Mutational notes on a minibinder against a Gordonia DUF3263 protein

The starting design was a helical minibinder of 94 residues, modelled with its first and third helices against a DUF3263 domain-containing protein from Gordonia.

Target sequence: MSASESFSAAKPSELVRFALAWAPFEDPVEEIFVTFGISSSVFYERVLEVLTAGGVQLDVGRSAALVQHCRDRLRRKVFDDGRARSVA

Starting binder: SGPMTPEELEEGIRELMMQVKMAIKAVEKLKRMARGLEKDLRERLERLLEELEEIDAVEGIDQKELERLDRRRQKLFREVRKVIAEVRDEIAKQ

In silico complex, binder last:
């Protein structure tokens, strides 16, 4: 839907909604890339920024669970990826 | 953007191949949840990937050809994004 030439800044609500929907499933690396044009690491970092900034209406329990979920996904990627892949 | 060097064109082809492969994987993961559209999208993405692989193997693609293939990839990405959004919305209803 978006016609951006490169990745575009996704709206905070879109990031959070996507993360919530896919949280119980396997890591949606490919879906994130096709939808947002970013790596899953960058995606989860942005979701954490949005949740910390308080820009999205989400109850405290769901917000805390999503924060922990994002941290878990990021921790796993640090162990698995190193930094040799396309970061740029 | 200006004219691309041969090295930049080769890199562009490899980047398109990677993007198409990611879309194929996304469609494959969605097939259990998609309402029959995933097979057509997968086949179209696979044909695009085959064309990219053939050109990559021979060398000599010009910039206009790369841009044409990228426009085709962009169109397919838009269609895959629609399927991804439909799956997300279906999950949210549950």
């Amino acid at each position: 839907m978006s016609a951006s030439e490169s990745f575009s800044a996704a709206k905070p609500s879109e990031l959070v909604r996507f993360a919530l929907a896919w949280a119980p499933f396997e890591d949606p690396v490919e879906e994130i890339f096709v939808t947002f044009g970013i790596s899953s690491s960058v995606f989860y970092e942005r979701v954490l920024e949005v949740l910390t900034a308080g820009g999205v209406q989400l109850d405290v329990g769901r917000s805390a669970a999503l924060v922990q979920h994002c941290r878990d996904r990021l921790r796993r990627k640090v162990f698995d990826d190193g930094r040799a892949r396309s970061v740029a | 953007s200006g004219p691309m060097t041969p090295e930049e064109l080769e890199e562009g082809i490899r980047e398109l191949m990677m993007q198409v492969k990611m879309a194929i994987k996304a469609v494959e993961k969605l097939k259990r949840m998609a309402r029959g559209l995933e097979k057509d999208l997968r086949e179209r993405l696979e044909r695009l990937l085959e064309e990219l692989e053939e050109i990559d193997a021979v060398e000599g693609i010009d910039q206009k050809e790369l841009e044409r293939l990228d426009r085709r990839r962009q169109k397919l990405f838009r269609e895959v994004r629609k399927v991804i959004a439909e799956v997300r919305d279906e999950i949210a209803k549950q």

Along binder helix 1, Met18, Gln19 and Met22 gathered around target Phe33. Binder Lys25, Ala26 and Lys29 faced the target's acidic pair, Glu30 and Glu31, with Lys29 forming salt bridges to both and a hydrogen bond to the backbone of target Asp27. From helix 3, binder Phe77, Val80, Arg81 and Ile84 surrounded target Val34. Binder Leu30 and Val87 met target Trp22, and binder Ile91 reached target Ala21 and Phe25. All structures and outcomes here were computed from predicted interfaces, and none was measured.

As a variant of the starting design, Gln19→Gly was predicted to be a weaker binder. The glutamine had rested against target Phe33, and with glycine the binder could not be placed reliably. Glycine removes the side chain and makes a helix more flexible, so either change may have contributed.

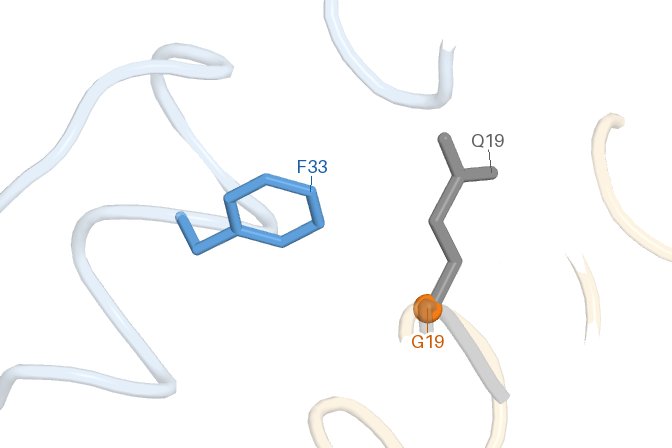
Gln19→Gly beside target Phe33, with the old side chain in gray, the new residue in orange and target residues in blue. In every panel, a dashed line is a polar contact in that particular model; the text counts only contacts that most of the models share.

Edited by Met18→Leu + Ile91→Val, the binder was expected to bind less strongly. These residues lay at opposite ends of the interface, Met18 on target Phe33 and Ile91 on target Ala21 and Phe25. Both replacements stay hydrophobic but have less reach, which may have loosened the fit. No dependable pose emerged, and the two effects could not be separated.

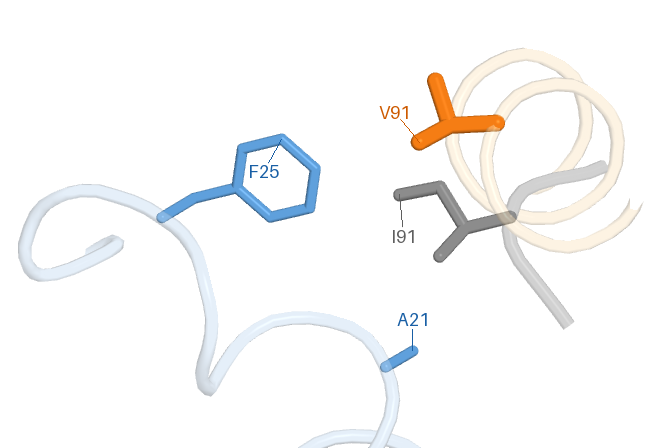
Ile91→Val with target Ala21 and Phe25.

For Ala26→Lys + Leu30→Tyr, the predicted binding outlook was negative. Ala26 had sat against target Glu30 and Glu31, and Leu30 against target Trp22; the variant's placement was uncertain. Lysine would complement the glutamates in charge, but both mutations add bulk where helix 1 already met the target, so crowding was a plausible cause.

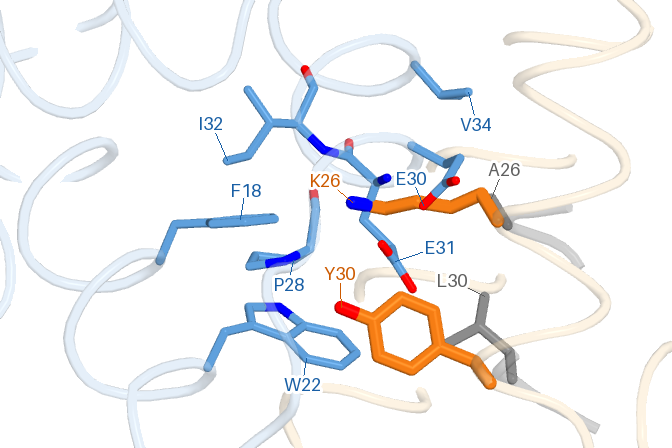
Ala26→Lys + Leu30→Tyr laid onto the earlier design's pose, among target residues including Trp22, Glu30 and Glu31.

Carrying Met22→Phe, the binder was predicted to bind worse than the running best, still the starting design. The flexible methionine had fitted among target Val29, Glu30 and Phe33. A rigid ring may adapt less well to that surface, although the modelled complex was too uncertain to show this.

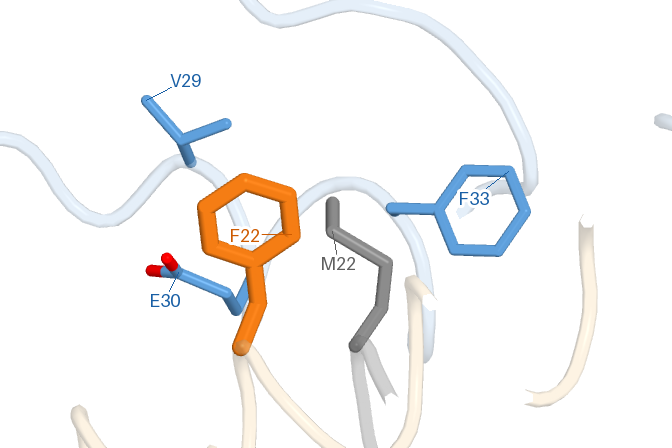
Met22→Phe superimposed on the earlier design's pose, with target Val29, Glu30 and Phe33.

The Glu38→Pro variant was computed to be a far stronger binder and became the running best. Position 38 lay in the loop after helix 1, and neither residue made steady contact with the target. Nearby, however, binder Met33 gained a contact with target Phe25. Proline may have stiffened the loop and settled the end of helix 1, and removing a negative charge may also have suited this acidic site.

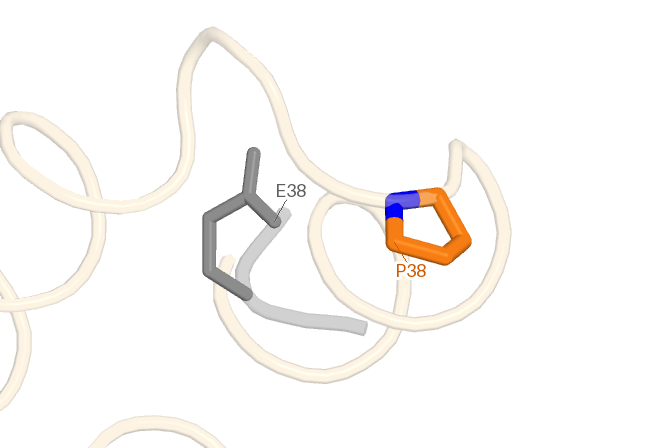
Glu38→Pro with the old binder laid onto the new pose and no target residue near enough to draw.

With Ile84→Val added to that design, the binder was expected to bind less strongly. Isoleucine had lain against target Glu31 and Val34, whereas valine met target Phe18 and Trp22 instead. Being one carbon smaller, it probably filled this central part of the interface less completely.

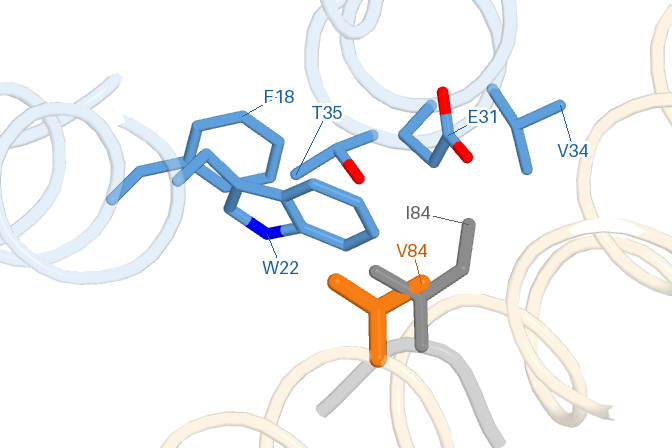
Ile84→Val among target Phe18, Trp22, Glu31, Val34 and Thr35.

The computed outlook for Ala23→Gly was about neutral, and the mutation was not kept. Alanine and glycine alike only grazed target Val34 from helix 1, suggesting that the methyl group contributed little to the interface.

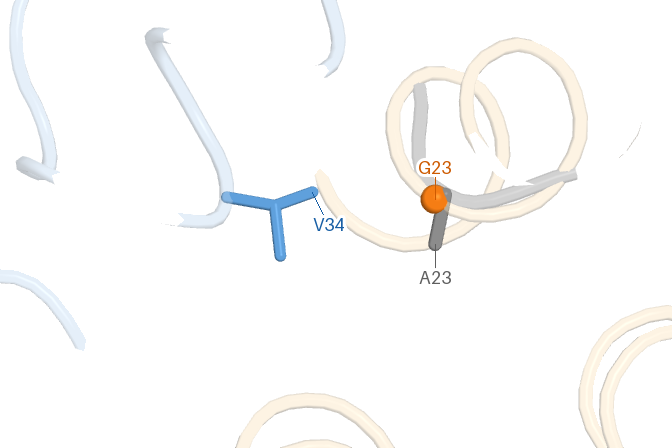
Ala23→Gly next to target Val34.

Carrying Ile84→Val + Val87→Thr, the binder was modelled as binding worse than the running best. Val84 kept target Glu31 and picked up Trp22 but lost Val34. Binder Val87 by then only brushed target Trp22, and the more polar threonine made no consistent contact. Since Ile84→Val had been unfavorable alone, it could have accounted for the loss without any contribution from threonine.

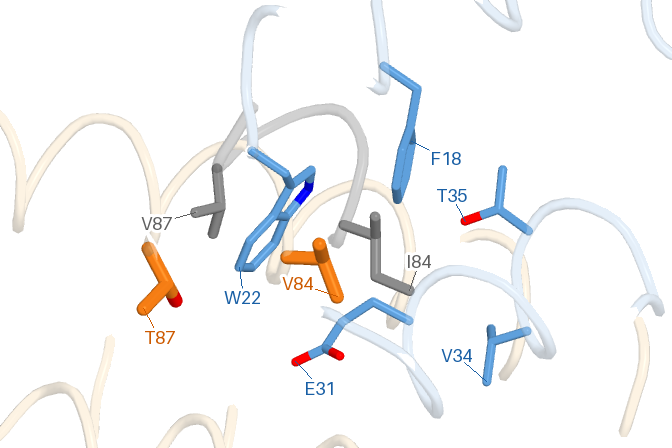
Ile84→Val + Val87→Thr with target residues including Trp22, Glu31 and Val34.

As a variant of the running best, Ala26→His + Ile84→Thr was predicted to be a far weaker binder. Ala26 had contacted target Glu30 and Glu31, while Ile84 had met target Glu31 and Val34 from the other helix. The variant had no trustworthy pose. A bulky ring at a close approach and a smaller, polar residue at a hydrophobic position could each have disturbed the fit.

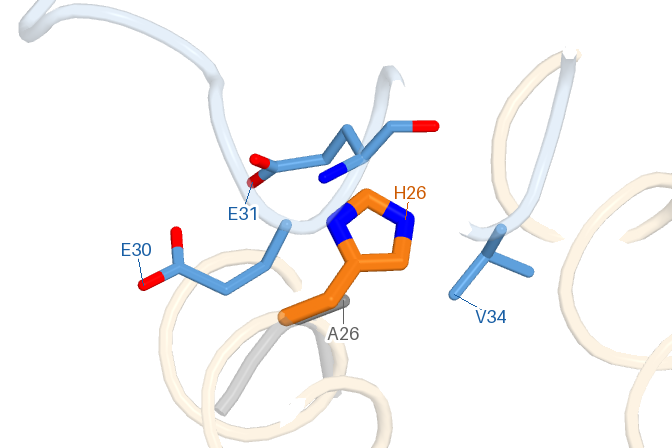
Ala26→His placed on the earlier design's pose, with target Glu30, Glu31 and Val34.

Edited by Lys25→Arg + Ala26→Glu, the binder was expected to bind far less strongly. Both original residues had touched target Glu30, and the new complex could not be modelled with confidence. Arginine preserves the positive charge, whereas glutamate adds bulk and a negative charge beside target Glu30 and Glu31. That made position 26 the likelier cause, though it was not tested alone.

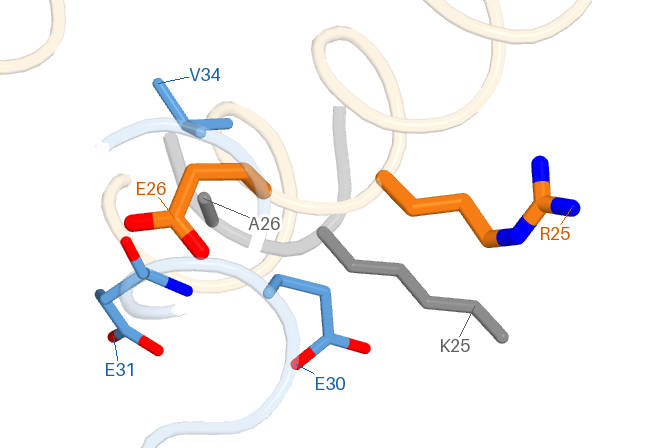
Lys25→Arg + Ala26→Glu with target Glu30, Glu31 and Val34.

For Phe77→Leu + Arg78→Glu, the modelled outlook was negative. The ring of Phe77 had spanned target Phe33 and Val34, while leucine scarcely reached Val34. Position 78 had no steady partner before or after. Lost hydrophobic packing was the simplest explanation, although a charge reversal on a binder facing an acidic site might also have mattered.

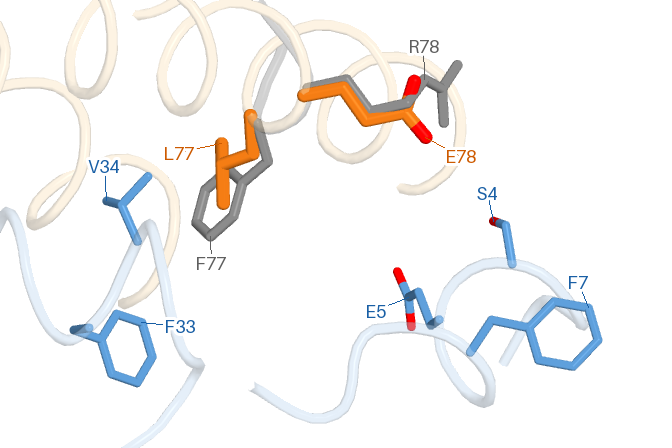
Phe77→Leu + Arg78→Glu with target Ser4, Glu5, Phe7, Phe33 and Val34.

Carrying Ile84→Leu, the binder was predicted to bind much like the running best, which kept its isoleucine. Leucine retained target Glu31 and exchanged target Val34 for Trp22. Valine had shown those same partners in the weaker Ile84→Val + Val87→Thr variant, so the partners alone did not explain the outcome. Hydrophobic volume, which leucine preserves, seemed the better guide.

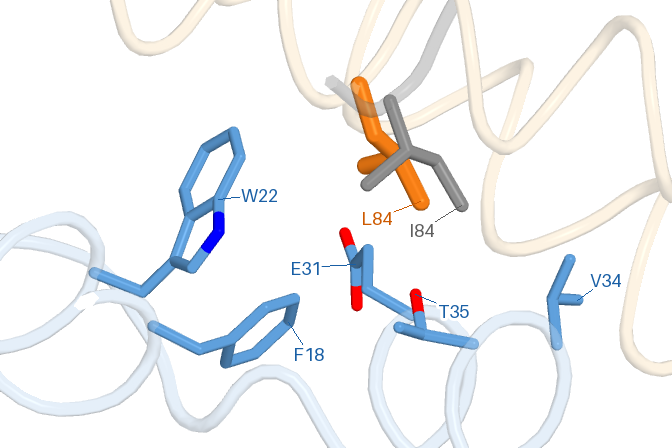
Ile84→Leu among target Phe18, Trp22, Glu31, Val34 and Thr35.

The Met22→Phe + Lys25→Ala variant was computed to be a weaker binder. Phenylalanine touched target Glu30 and Phe33 just as methionine had, and alanine still met target Glu30, so the contacts offered no clear reason. The result agreed with the earlier loss from Met22→Phe alone, and removing a positive charge near the glutamate may have added to it.

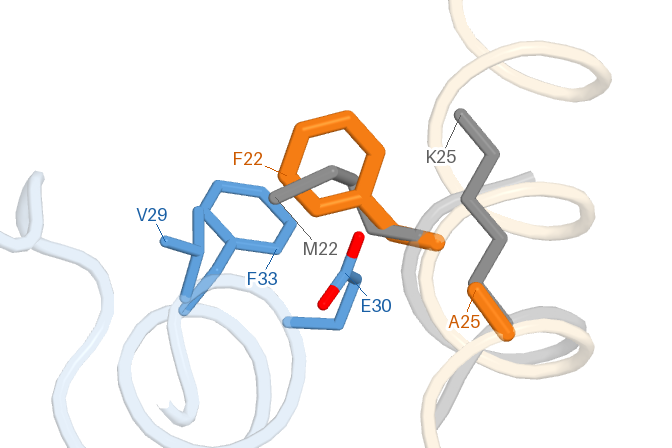
Met22→Phe + Lys25→Ala beside target Val29, Glu30 and Phe33.

With Val20→Ile + Arg88→Pro, the binder was expected to bind far more strongly, and both mutations joined Pro38 in the running best. Position 20 made no steady target contact in either form. Arg88 had touched target Ala21, and proline reached both Ala21 and Trp22. Binder Ile84 gained packing against target Phe18 and a backbone hydrogen bond to target Trp22, while binder Phe77 lost target Phe33.

A proline in a helix cannot donate the usual hydrogen bond to the carbonyl four residues earlier, so Pro88 may have freed the Ile84 carbonyl for the tryptophan. It also removed a positive charge that had lain near target Arg17 in the starting model. Still, neither mutation was tried alone, and Ile20 may have helped through the binder's own packing.

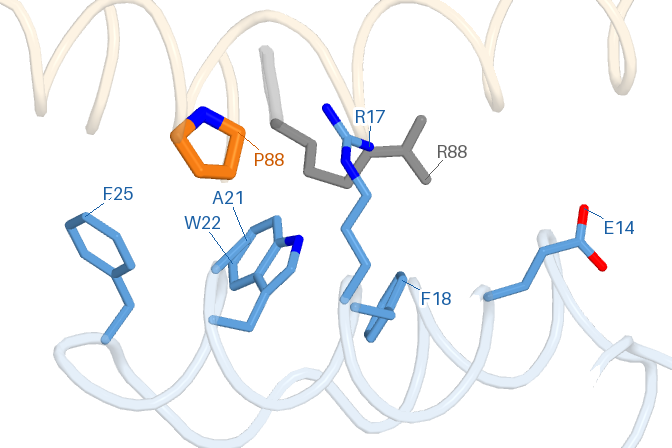
Arg88→Pro with target residues including Arg17, Phe18, Ala21 and Trp22.

The predicted outlook for Met33→Pro was strongly negative. Met33, late in helix 1, had lain across target Trp22 and Phe25. Proline held neither contact, and the backbone hydrogen bond from binder Ile84 to target Trp22 disappeared too. The long side chain probably helped seat this aromatic patch, and proline may also have distorted the helix.

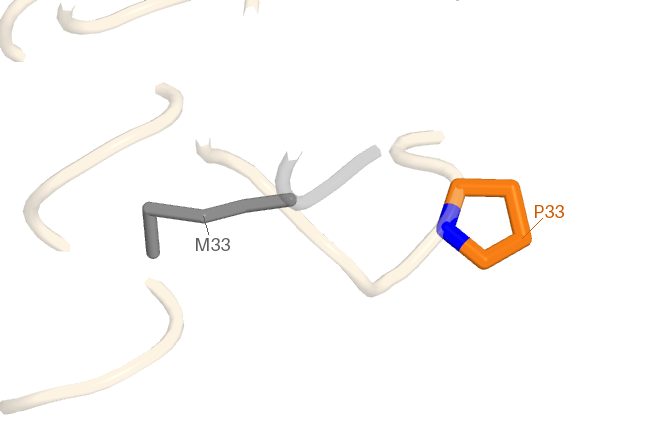
Met33→Pro with the old binder superimposed on the new pose and no target residue within drawing range.

Carrying Lys25→Tyr + Asp89→His, the binder was modelled as binding about as well as the running best, and the pair was not adopted. Tyrosine lay against target Glu30 as lysine had, while position 89 on helix 3 had no steady partner either way. A positive charge at position 25 therefore appeared dispensable, at least in this combination.

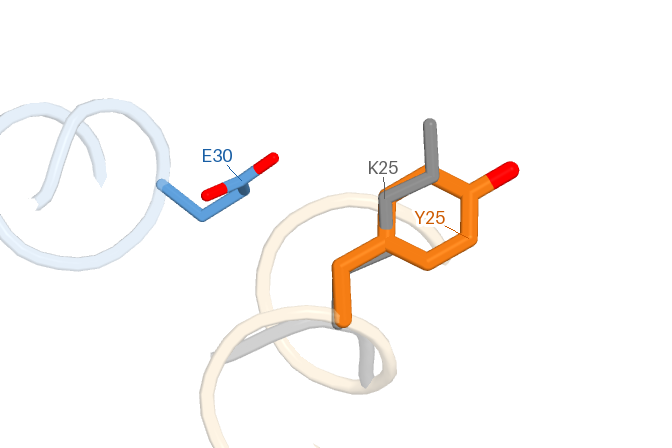
Lys25→Tyr beside target Glu30.

The best design overall carried Val20→Ile + Glu38→Pro + Arg88→Pro. It was predicted to bind far better than the starting design, and its interface was modelled with confidence.

Final binder: SGPMTPEELEEGIRELMMQIKMAIKAVEKLKRMARGLPKDLRERLERLLEELEEIDAVEGIDQKELERLDRRRQKLFREVRKVIAEVPDEIAKQ

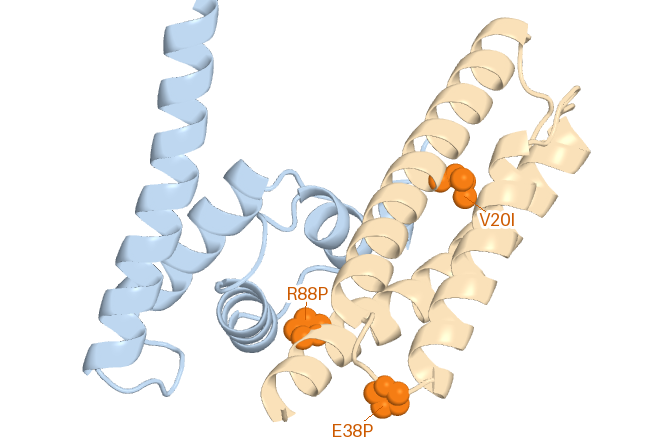
The whole final complex, with the target in pale blue, the binder in pale orange and side chains that differ from the start as orange spheres.

Taken together, the predictions favored hydrophobic coverage on both sides of the target's acidic pair. Around target Phe33 and Val34, that meant keeping binder Met18, Gln19, a flexible Met22, an aromatic Phe77 and Val80, with Arg81 hydrogen-bonded to the target's Val34 backbone. At target Glu30 and Glu31, the best design kept a small Ala26 and the salt-bridging Lys29, although Lys29, Val80 and Arg81 were never varied. Binder position 84 called for a hydrophobic side chain the size of isoleucine or leucine. Target Trp22 and Phe25 were best covered by binder Leu30, Met33, Pro88 and Ile91, together with the backbone hydrogen bond from Ile84.

The predictions favored proline in the binder loop at 38 and, alongside Ile20, at 88, but strongly disfavored it in place of Met33. They also went against glycine at binder position 19, phenylalanine at 22 and valine at 84, and against every combination that enlarged Ala26 or shrank Phe77.